The target is a CSD domain-containing protein from unclassified Bdellovibrionales.

Target sequence: MKIPIKIAFRDFSPTDAVVLQIRERADKLEQFFHQITSCRITVGKAHRKHHKGNLYYARIDITVPGEEIVVGNCHDFDGAHGDVYVALRDSFAIAQRQLQDYVRRRRVRTHLKERAGPLHGRVTQLLWDDRGAFGFIRSMDNRDFYFHSNSLVNADFDRLQVGVEVRFSEELGEEGPQASTVELAHPKLHRPAPAA

Starting antibody Fv, with each chain numbered sequentially: VH: EVKLEESGGGLVQPGGSMKLSCAASGFAFSEFAMDWVRQSPEKGLEWVAEIESESLNYATNYAESVKGRFTISRDDSRSVVYLQMNNLKPEDTGIYYCTGQDLTYWGQGTTLTVSS VL: DIVLTQSPASLAVSLGQRATISCRASESIKFYGTYFLNWFQQKAGQPPKFLIYAGSNLKSGVPARFSGSGSGTDFSLIIHPVEEDDTAVYFCQQSRRMPPTFGGGTKLEIK

Folding the sequences together gives this model.
Amino acid sequence: MKIPIKIAFRDFSPTDAVVLQIRERADKLEQFFHQITSCRITVGKAHRKHHKGNLYYARIDITVPGEEIVVGNCHDFDGAHGDVYVALRDSFAIAQRQLQDYVRRRRVRTHLKERAGPLHGRVTQLLWDDRGAFGFIRSMDNRDFYFHSNSLVNADFDRLQVGVEVRFSEELGEEGPQASTVELAHPKLHRPAPAA
Amino acid sequence: EVKLEESGGGLVQPGGSMKLSCAASGFAFSEFAMDWVRQSPEKGLEWVAEIESESLNYATNYAESVKGRFTISRDDSRSVVYLQMNNLKPEDTGIYYCTGQDLTYWGQGTTLTVSS
Amino acid sequence: DIVLTQSPASLAVSLGQRATISCRASESIKFYGTYFLNWFQQKAGQPPKFLIYAGSNLKSGVPARFSGSGSGTDFSLIIHPVEEDDTAVYFCQQSRRMPPTFGGGTKLEIK
């Protein structure tokens, strides 16, 4: 499900190319950060008296559980630029970094506090490559999660089957959702080793 | 050995109802999601519905074309999955396959014909 | 929904030769370097049989003369050498996005 995204422009008329790039970058954030509940992007011209020509800023306001992340404040933002695409790139890079920090802070906080129950899903693929053994989990809300065999805590990877149920913790990986602390829901049941 | 055996297909008039059953054996049925997939000459293979295990709260998903008309269910004590089909349309005609373990195991299929 | 387009619709190949079946996805099905593309074989009067997962990985019991490849949105099933028993319809299927979808099938006949 896509989050609500609002785009506003101040003191200039955007091209279709600018609008498309904003949507592409926002879609990438949504793919990586399921915690986002709303996203507002404001792109405008900087109102500095000492500058000639066009300086652009891109402000990004992101709502996540428990806080709001704001990037690119127009009066304090060092990222104003003569090229609107550079301003967009820079603001979205900062937003991504702050979202990563938010996810890390929530995980530290959960570790220090009584936590909510784990996520649930089933294993959908079991694979091997140069990175070693890894797999994918489909959660109950139909999201895909990557996991490395090192995240498996109560069984050997060799004994997993596609379709088995797992409990796991969500974290952000390099390419999107990743699972940690992966546990078989039914560890007593015998299963043949994967891949004979 | 894994076995999936569908039953309950037949001829039904448009607007009618039919309930399919699939008896499963040879695997830990209660631990795995089950699906229905149908096949027709016009549309080929088409996923219809899935139901998760009890540990995943028997959560269900449906193809948009059947949502609101079809209901998937399961009885873990009997190792049977069901598909209740209401308000049937001619485009629902086809062979219905019961599948398990993320499309790994397939039954032989049962044929549904929706025609006047 | 992700549309999978297979080509050719039918193919006749001499015994012992190479068969190549193509599948094109309407959008990316990649996640963490893995393509969520599967291949199935269906012989006349039988249900589909799962052959290949994640683009190139053979299911247990599938002969090594079957292989899968691809990148981006373009995928191939390769059978070499083709045997008499390979007469069937072959389907690609994606599992990246709900609903799972299938290609239209490719009929392989042995001359």
């Amino acid at each position: 499900m896509k989050i609500p995204i609002k785009i506003a422009f101040r003191d200039f008329s955007p091209t279709d190319a600018v609008v498309l790039q904003i949507r592409e970058r926002a879609d990438k954030l949504e793919q990586f950060f399921h915690q986002i509940t709303s996203c507002r992007i404001t792109v405008g011209k900087a109102h500095r008296k000492h500058h000639k020509g066009n300086l652009y800023y891109a402000r990004i306001d992101i709502t996540v559980p428990g806080e709001e992340i704001v990037v690119g404040n127009c009066h304090d933002f060092d990222g104003a630029h003569g090229d609107v695409y550079v301003a967009l790139r820079d603001s979205f890079a900062i937003a991504q970094r702050q979202l990563q920090d938010y996810v890390r802070r929530r995980r530290v906080r959960t570790h220090l506090k009584e936590r909510a129950g784990p996520l649930h899903g089933r294993v959908t693929q079991l694979l091997w490559d140069d990175r070693g053994a890894f797999g994918f989990i489909r959660s109950m809300d139909n999201r895909d999660f990557y996991f490395h065999s090192n995240s498996l805590v109560n069984a050997d990877f060799d004994r997993l089957q596609v379709g088995v149920e797992v409990r796991f913790s969500e974290e952000l990986g390099e390419e999107g959702p990743q699972a940690s602390t992966v546990e078989l829901a039914h560890p007593k049941l015998h299963r043949p080793a994967p891949a004979a | 050995e894994v076995k999936l055996e569908e039953s309950g297909g037949g001829l039904v008039q448009p607007g009618g109802s039919m309930k399919l059953s699939c008896a499963a054996s040879g695997f830990a049925f209660s631990e795995f999601a089950m699906d229905w997939v149908r096949q027709s000459p016009e549309k080929g293979l088409e996923w219809v519905a899935e139901i998760e295990s009890e540990s995943l709260n028997y959560a269900t998903n449906y193809a948009e074309s059947v949502k609101g008309r079809f209901t998937i269910s399961r009885d873990d004590s009997r190792s049977v999955v069901y598909l209740q089909m209401n308000n049937l349309k001619p485009e629902d005609t086809g062979i219905y396959y019961c599948t398990g373990q993320d499309l790994t195991y397939w039954g032989q299929g049962t044929t549904l014909t929706v025609s006047s | 929904d992700i549309v999978l387009t297979q080509s050719p619709a039918s193919l006749a190949v001499s015994l012992g030769q190479r068969a190549t079946i193509s599948c094109r996805a309407s959008e990316s099905i990649k996640f963490y370097g893995t393509y969520f593309l599967n291949w199935f074989q269906q012989k006349a009067g039988q249900p589909p049989k799962f052959l290949i997962y994640a683009g190139s990985n053979l299911k247990s019991g599938v002969p090594a003369r079957f292989s899968g490849s691809g990148s981006g949105t373009d995928f191939s099933l390769i059978i070499h050498p083709v045997e008499e028993d390979d007469t069937a319809v072959y389907f690609c299927q994606q599992s990246r996005r709900m609903p799972p979808t299938f290609g239209g099938g490719t009929k392989l006949e042995i001359k």

All structures and outcomes here are model predictions, and none has been checked by experiment.

## Step 1

VH Phe32Tyr + VH Leu56Ile + VL Phe36Tyr is predicted to be neutral, and the starting design remains the parent. The antibody docks differently, however. VH residue 56 leaves target His120, Gly121, Met140 and Glu165 for Phe33 and Val103, while VL residue 36 trades target Phe136 for Arg105, Val108 and Arg109. The tie therefore says little about the original site.

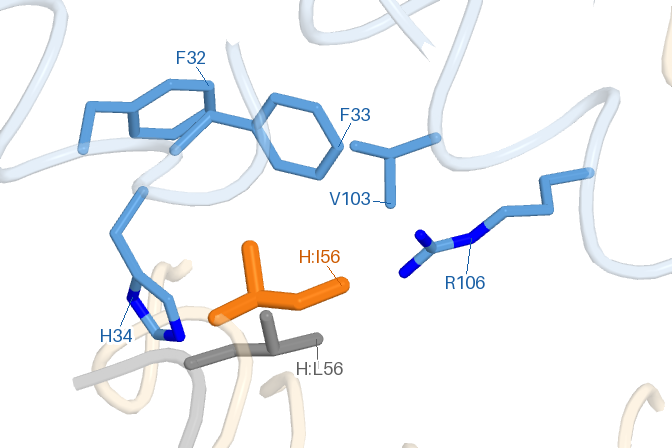
VH Leu56Ile near target Phe33 and Val103, with the old binder laid onto the new pose (old side chain gray, new orange, target blue). Here and below, any dashes link polar atoms that lie close in one sampled model; the discussion ignores those that don't recur across predictions.

## Step 2

VH Ala28Pro + VH Leu56Phe gives a predicted gain and becomes the parent. Residue 28 makes no lasting contact in either form. Phe56 keeps leucine's partners and adds target Arg122, plausibly because a broad ring covers more surface. That arginine gains hydrogen bonds to VH Ser53 and the VH Glu31 backbone but loses salt bridges to VH Glu50 and Asp102.

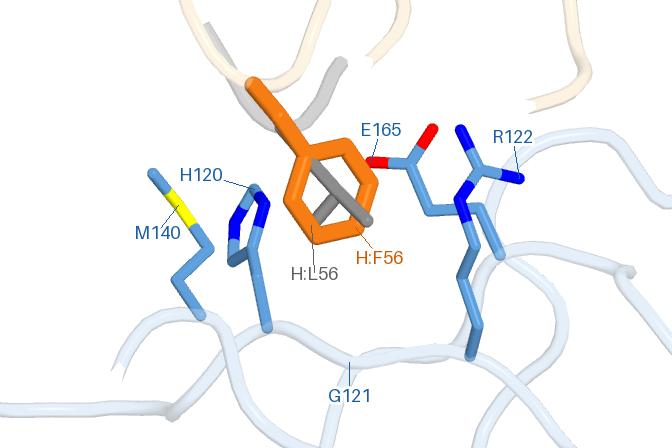
VH Leu56Phe beside target His120, Gly121, Arg122, Met140 and Glu165.

## Step 3

VH Thr104Gln + VL Phe31Tyr + VL Met98Thr is inferior by the score. Gln104 reaches target Val162, and Thr98 exchanges contact with target Asn142 for a hydrogen bond to Arg138. Tyr31 bonds to the target Pro177 backbone but loses Phe145. Elsewhere, VH packing around target Arg122 thins, so the new polar contacts may not repay what is lost.

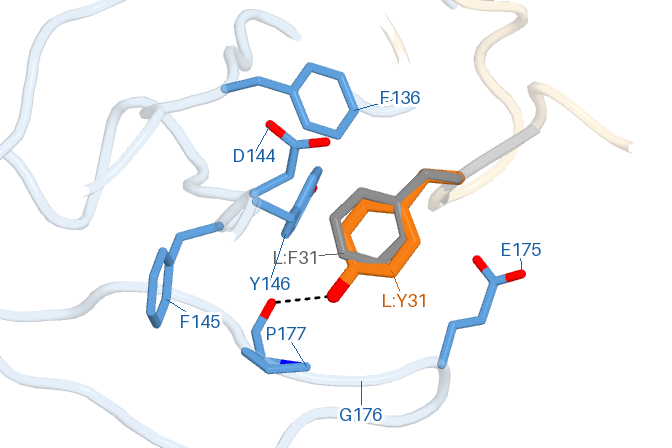
VL Phe31Tyr among target Phe136, Asp144, Phe145 and Pro177.

## Step 4

VH Asp102Asn + VL Phe31Gln + VL Phe36Leu brings a large predicted loss. Asn102 still meets target Val162, and Leu36 keeps target Phe136 while adding Gln125. Gln31, though, loses target Phe145 and Pro177, and neighboring VL Tyr32 and Gly33 lose their hydrogen bonds to target Glu175. Removing the rings probably unsettles CDR-L1.

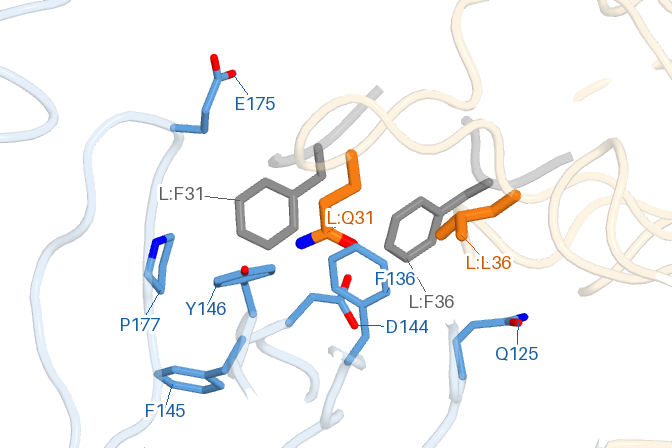
VL Phe31Gln + VL Phe36Leu near target Gln125, Phe136, Phe145 and Pro177.

## Step 5

VH Ser53Leu + VL Phe31Leu + VL Ser60Asn is predicted to be strongly deleterious. No reliable docking emerges, so only the old contacts offer clues. Leucine cannot reproduce Ser53's hydrogen bond to target Arg122, nor offer Phe31's flat aromatic face. Ser60 only grazes the target in the parent.

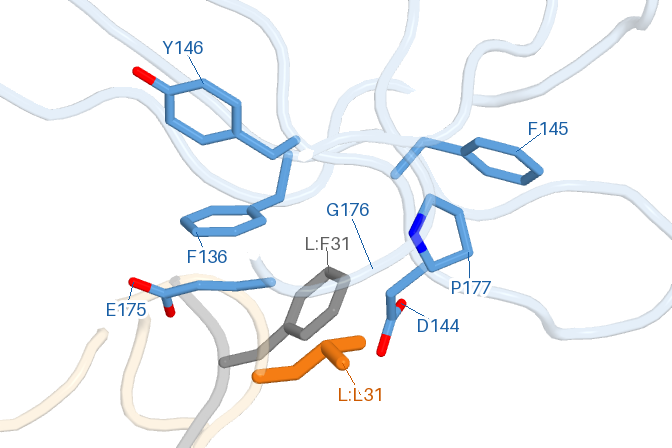
VL Phe31Leu laid onto the parent's pose near target Phe136, Asp144, Phe145 and Pro177.

## Step 6

VH Glu31Thr + VL Tyr32Asp is far inferior by the score, and its placement is uncertain. In the parent, Glu31 bonds to target Arg122 through its backbone, which threonine could also do. Tyr32 lies against target Phe136 and Tyr146 and bonds to the Glu175 and Gly176 backbone. Replacing that ring with a short acid near Glu175 is the likelier cause.

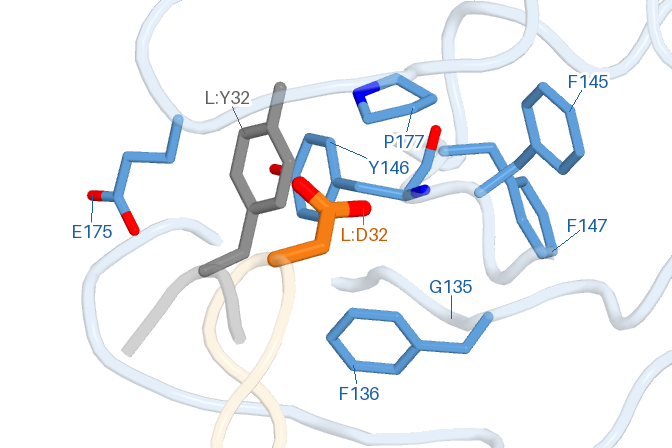
VL Tyr32Asp laid onto the parent's pose near target Phe136, Tyr146 and Glu175.

## Step 7

A predicted loss follows VH Phe56Leu + VL Thr34Ile + VL Lys59Met. Ile34 adds target Phe134, while Met59 gives up lysine's hydrogen bond to target Ala196. With leucine restored at 56, target Arg122 loses contact with that position and its hydrogen bonds to VH Glu31 and Ser53, though it regains VH Glu50. This partial reversal of step 2 supports a role for Phe56 without isolating it.

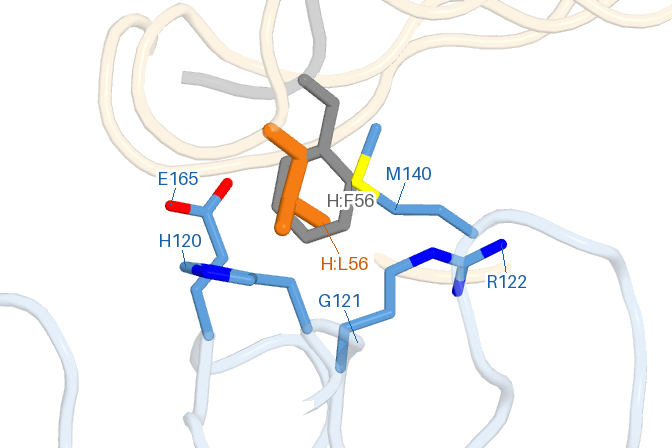
VH Phe56Leu beside target His120, Gly121, Arg122, Met140 and Glu165.

## Step 8

VH Phe32Val + VL Phe31Asn + VL Asn57Thr produces a large predicted loss, leaving no trustworthy complex. Asn57 is marginal to the parent's interface, whereas VH Phe32 covers target Gly163 and Val164, and VL Phe31 meets target Phe136 and Phe145. Shrinking both rings probably removes packing from both chains at once.

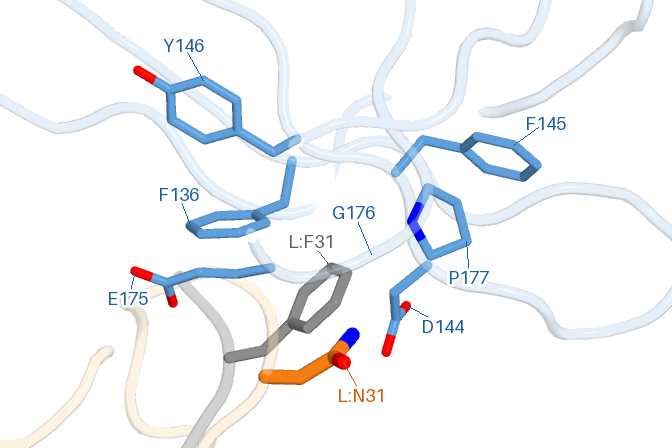
VL Phe31Asn laid onto the parent's pose near target Phe136, Asp144, Phe145 and Pro177.

## Step 9

VH Phe56Tyr + VL Tyr32Pro is predicted to be deleterious. The antibody relocates, with Tyr56 now at target Asp101 and Arg104 and Pro32 merely brushing target Gly66. Proline has neither tyrosine's aromatic ring nor a backbone NH to donate, which may explain why the original site is abandoned.

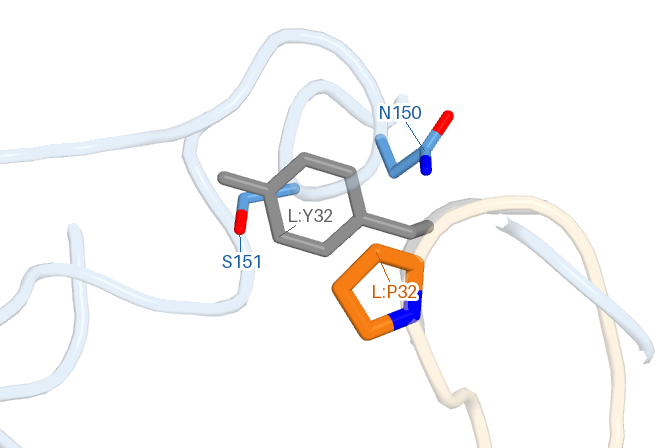
VL Tyr32Pro near target Asn150 and Ser151, with the old binder laid onto the new pose.

## Step 10

By the score, VH Phe32Asn + VH Ser53Trp + VL Arg96Asn is far inferior, and no dependable pose is found. The swaps remove the ring over target Gly163 and Val164, the hydroxyl bonded to target Arg122, and the salt bridge to target Asp144, respectively. Any of these could contribute.

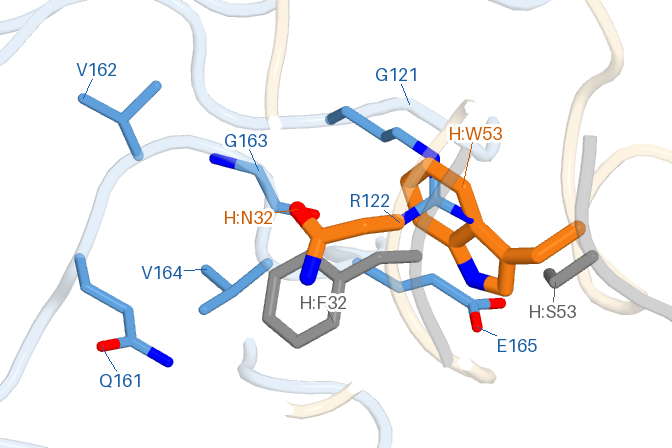
VH Phe32Asn + VH Ser53Trp laid onto the parent's pose near target Arg122, Gly163 and Val164.

## Step 11

VH Ser53Thr + VH Asp102Leu + VL Arg97Lys is predicted to be beneficial, and all three swaps pass into the new parent. Thr53 preserves the hydrogen bond to target Arg122, and Lys97 only skims target Arg138. Asp102, already without its salt bridge, touches just target Val162, while leucine also reaches Thr124 and Gly163. Exchanging an unpaired charge for nonpolar packing is the most plausible source of the gain.

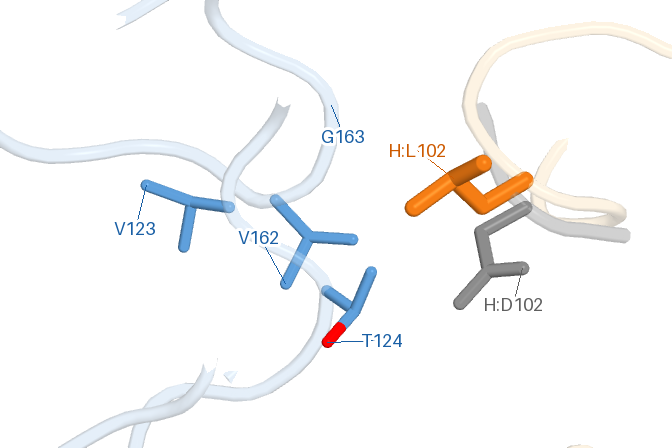
VH Asp102Leu against target Thr124, Val162 and Gly163.

## Step 12

VL Arg96Gln + VL Lys97Trp incurs a large predicted loss. Gln96 keeps the backbone bond to target Arg138, but the salt bridge to target Asp144 becomes an ordinary hydrogen bond. Trp97 gains no real contact, and VL Tyr53 loses its bond to target Leu126. The positive charge at 96 seems valuable despite the nearby Arg138.

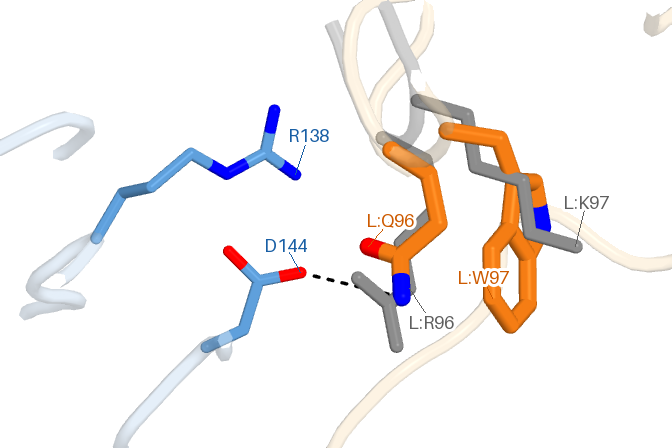
VL Arg96Gln + VL Lys97Trp near target Arg138 and Asp144.

## Step 13

VH Phe32Met + VH Ser55Lys scores as inferior to the parent. Met32 retains target Gly163 and Val164. Lys55 turns serine's hydrogen bond with target Glu165 into a salt bridge but sits close to target Arg167, and VH Phe56 slips off target Gly121. Repulsion or poorer packing may outweigh the new charge pair.

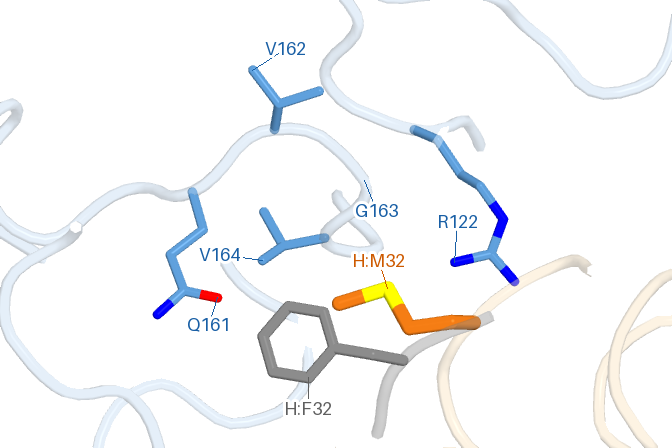
VH Phe32Met beside target Gly163 and Val164.

## Step 14

VH Leu102Phe + VH Thr104Ile + VL Ser95Gly is predicted to be neutral, so the parent stays. Phe102 adds target Arg122, Ile104 reaches target Val162, and Gly95 keeps the backbone bond to target Arg138. Meanwhile VH Gln101 and VL Tyr53 lose hydrogen bonds to the target backbone, perhaps cancelling the extra packing.

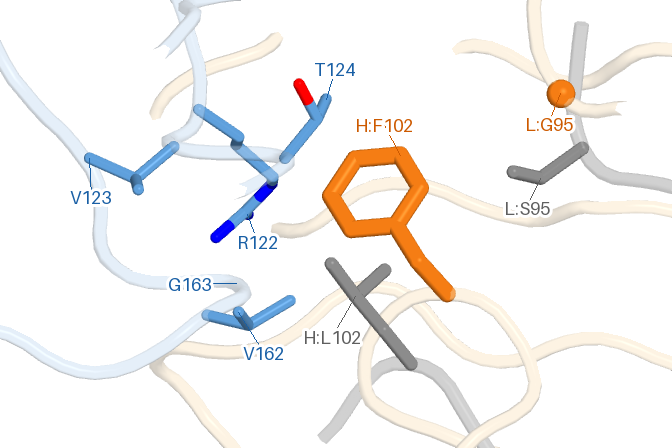
VH Leu102Phe + VL Ser95Gly, shown with target Arg122, Thr124, Val162 and Gly163.

## What the predictions favor

The best design comes from step 11 and carries VH Ala28Pro + VH Ser53Thr + VH Leu56Phe + VH Asp102Leu + VL Arg97Lys. It is far superior to the start by the score, with a confidently modelled interface.

Final sequence: VH: EVKLEESGGGLVQPGGSMKLSCAASGFPFSEFAMDWVRQSPEKGLEWVAEIETESFNYATNYAESVKGRFTISRDDSRSVVYLQMNNLKPEDTGIYYCTGQLLTYWGQGTTLTVSS VL: DIVLTQSPASLAVSLGQRATISCRASESIKFYGTYFLNWFQQKAGQPPKFLIYAGSNLKSGVPARFSGSGSGTDFSLIIHPVEEDDTAVYFCQQSRKMPPTFGGGTKLEIK

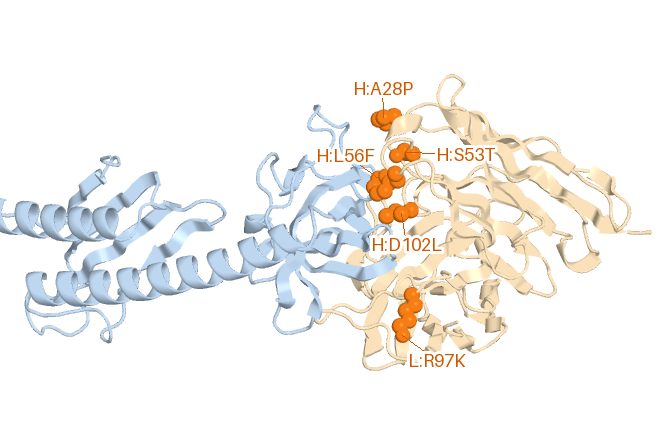
The final complex, with the target pale blue, the binder pale orange and side chains that differ from the start as orange spheres.

Because swaps come in groups, each preference is an inference. Around target Arg122 and Glu165, the predictions favor phenylalanine at VH 56, small hydroxyl side chains at VH 53 and 55, and the salt bridge from VH Glu52. Target Val162 to Val164 suits nonpolar cover from VH Phe32 and from leucine, or possibly phenylalanine, at VH 102.

In VL, the predictions favor the rings of Phe31, Tyr32 and Phe36 around target Phe136, intact CDR-L1 hydrogen bonds to target Glu175, and a positive Arg96 facing target Asp144.

They argue against replacing VL Phe31 or Tyr32, shrinking VH Phe32, putting bulky side chains at VH 53, neutralizing VL Arg96, or bringing a positive charge near target Arg167.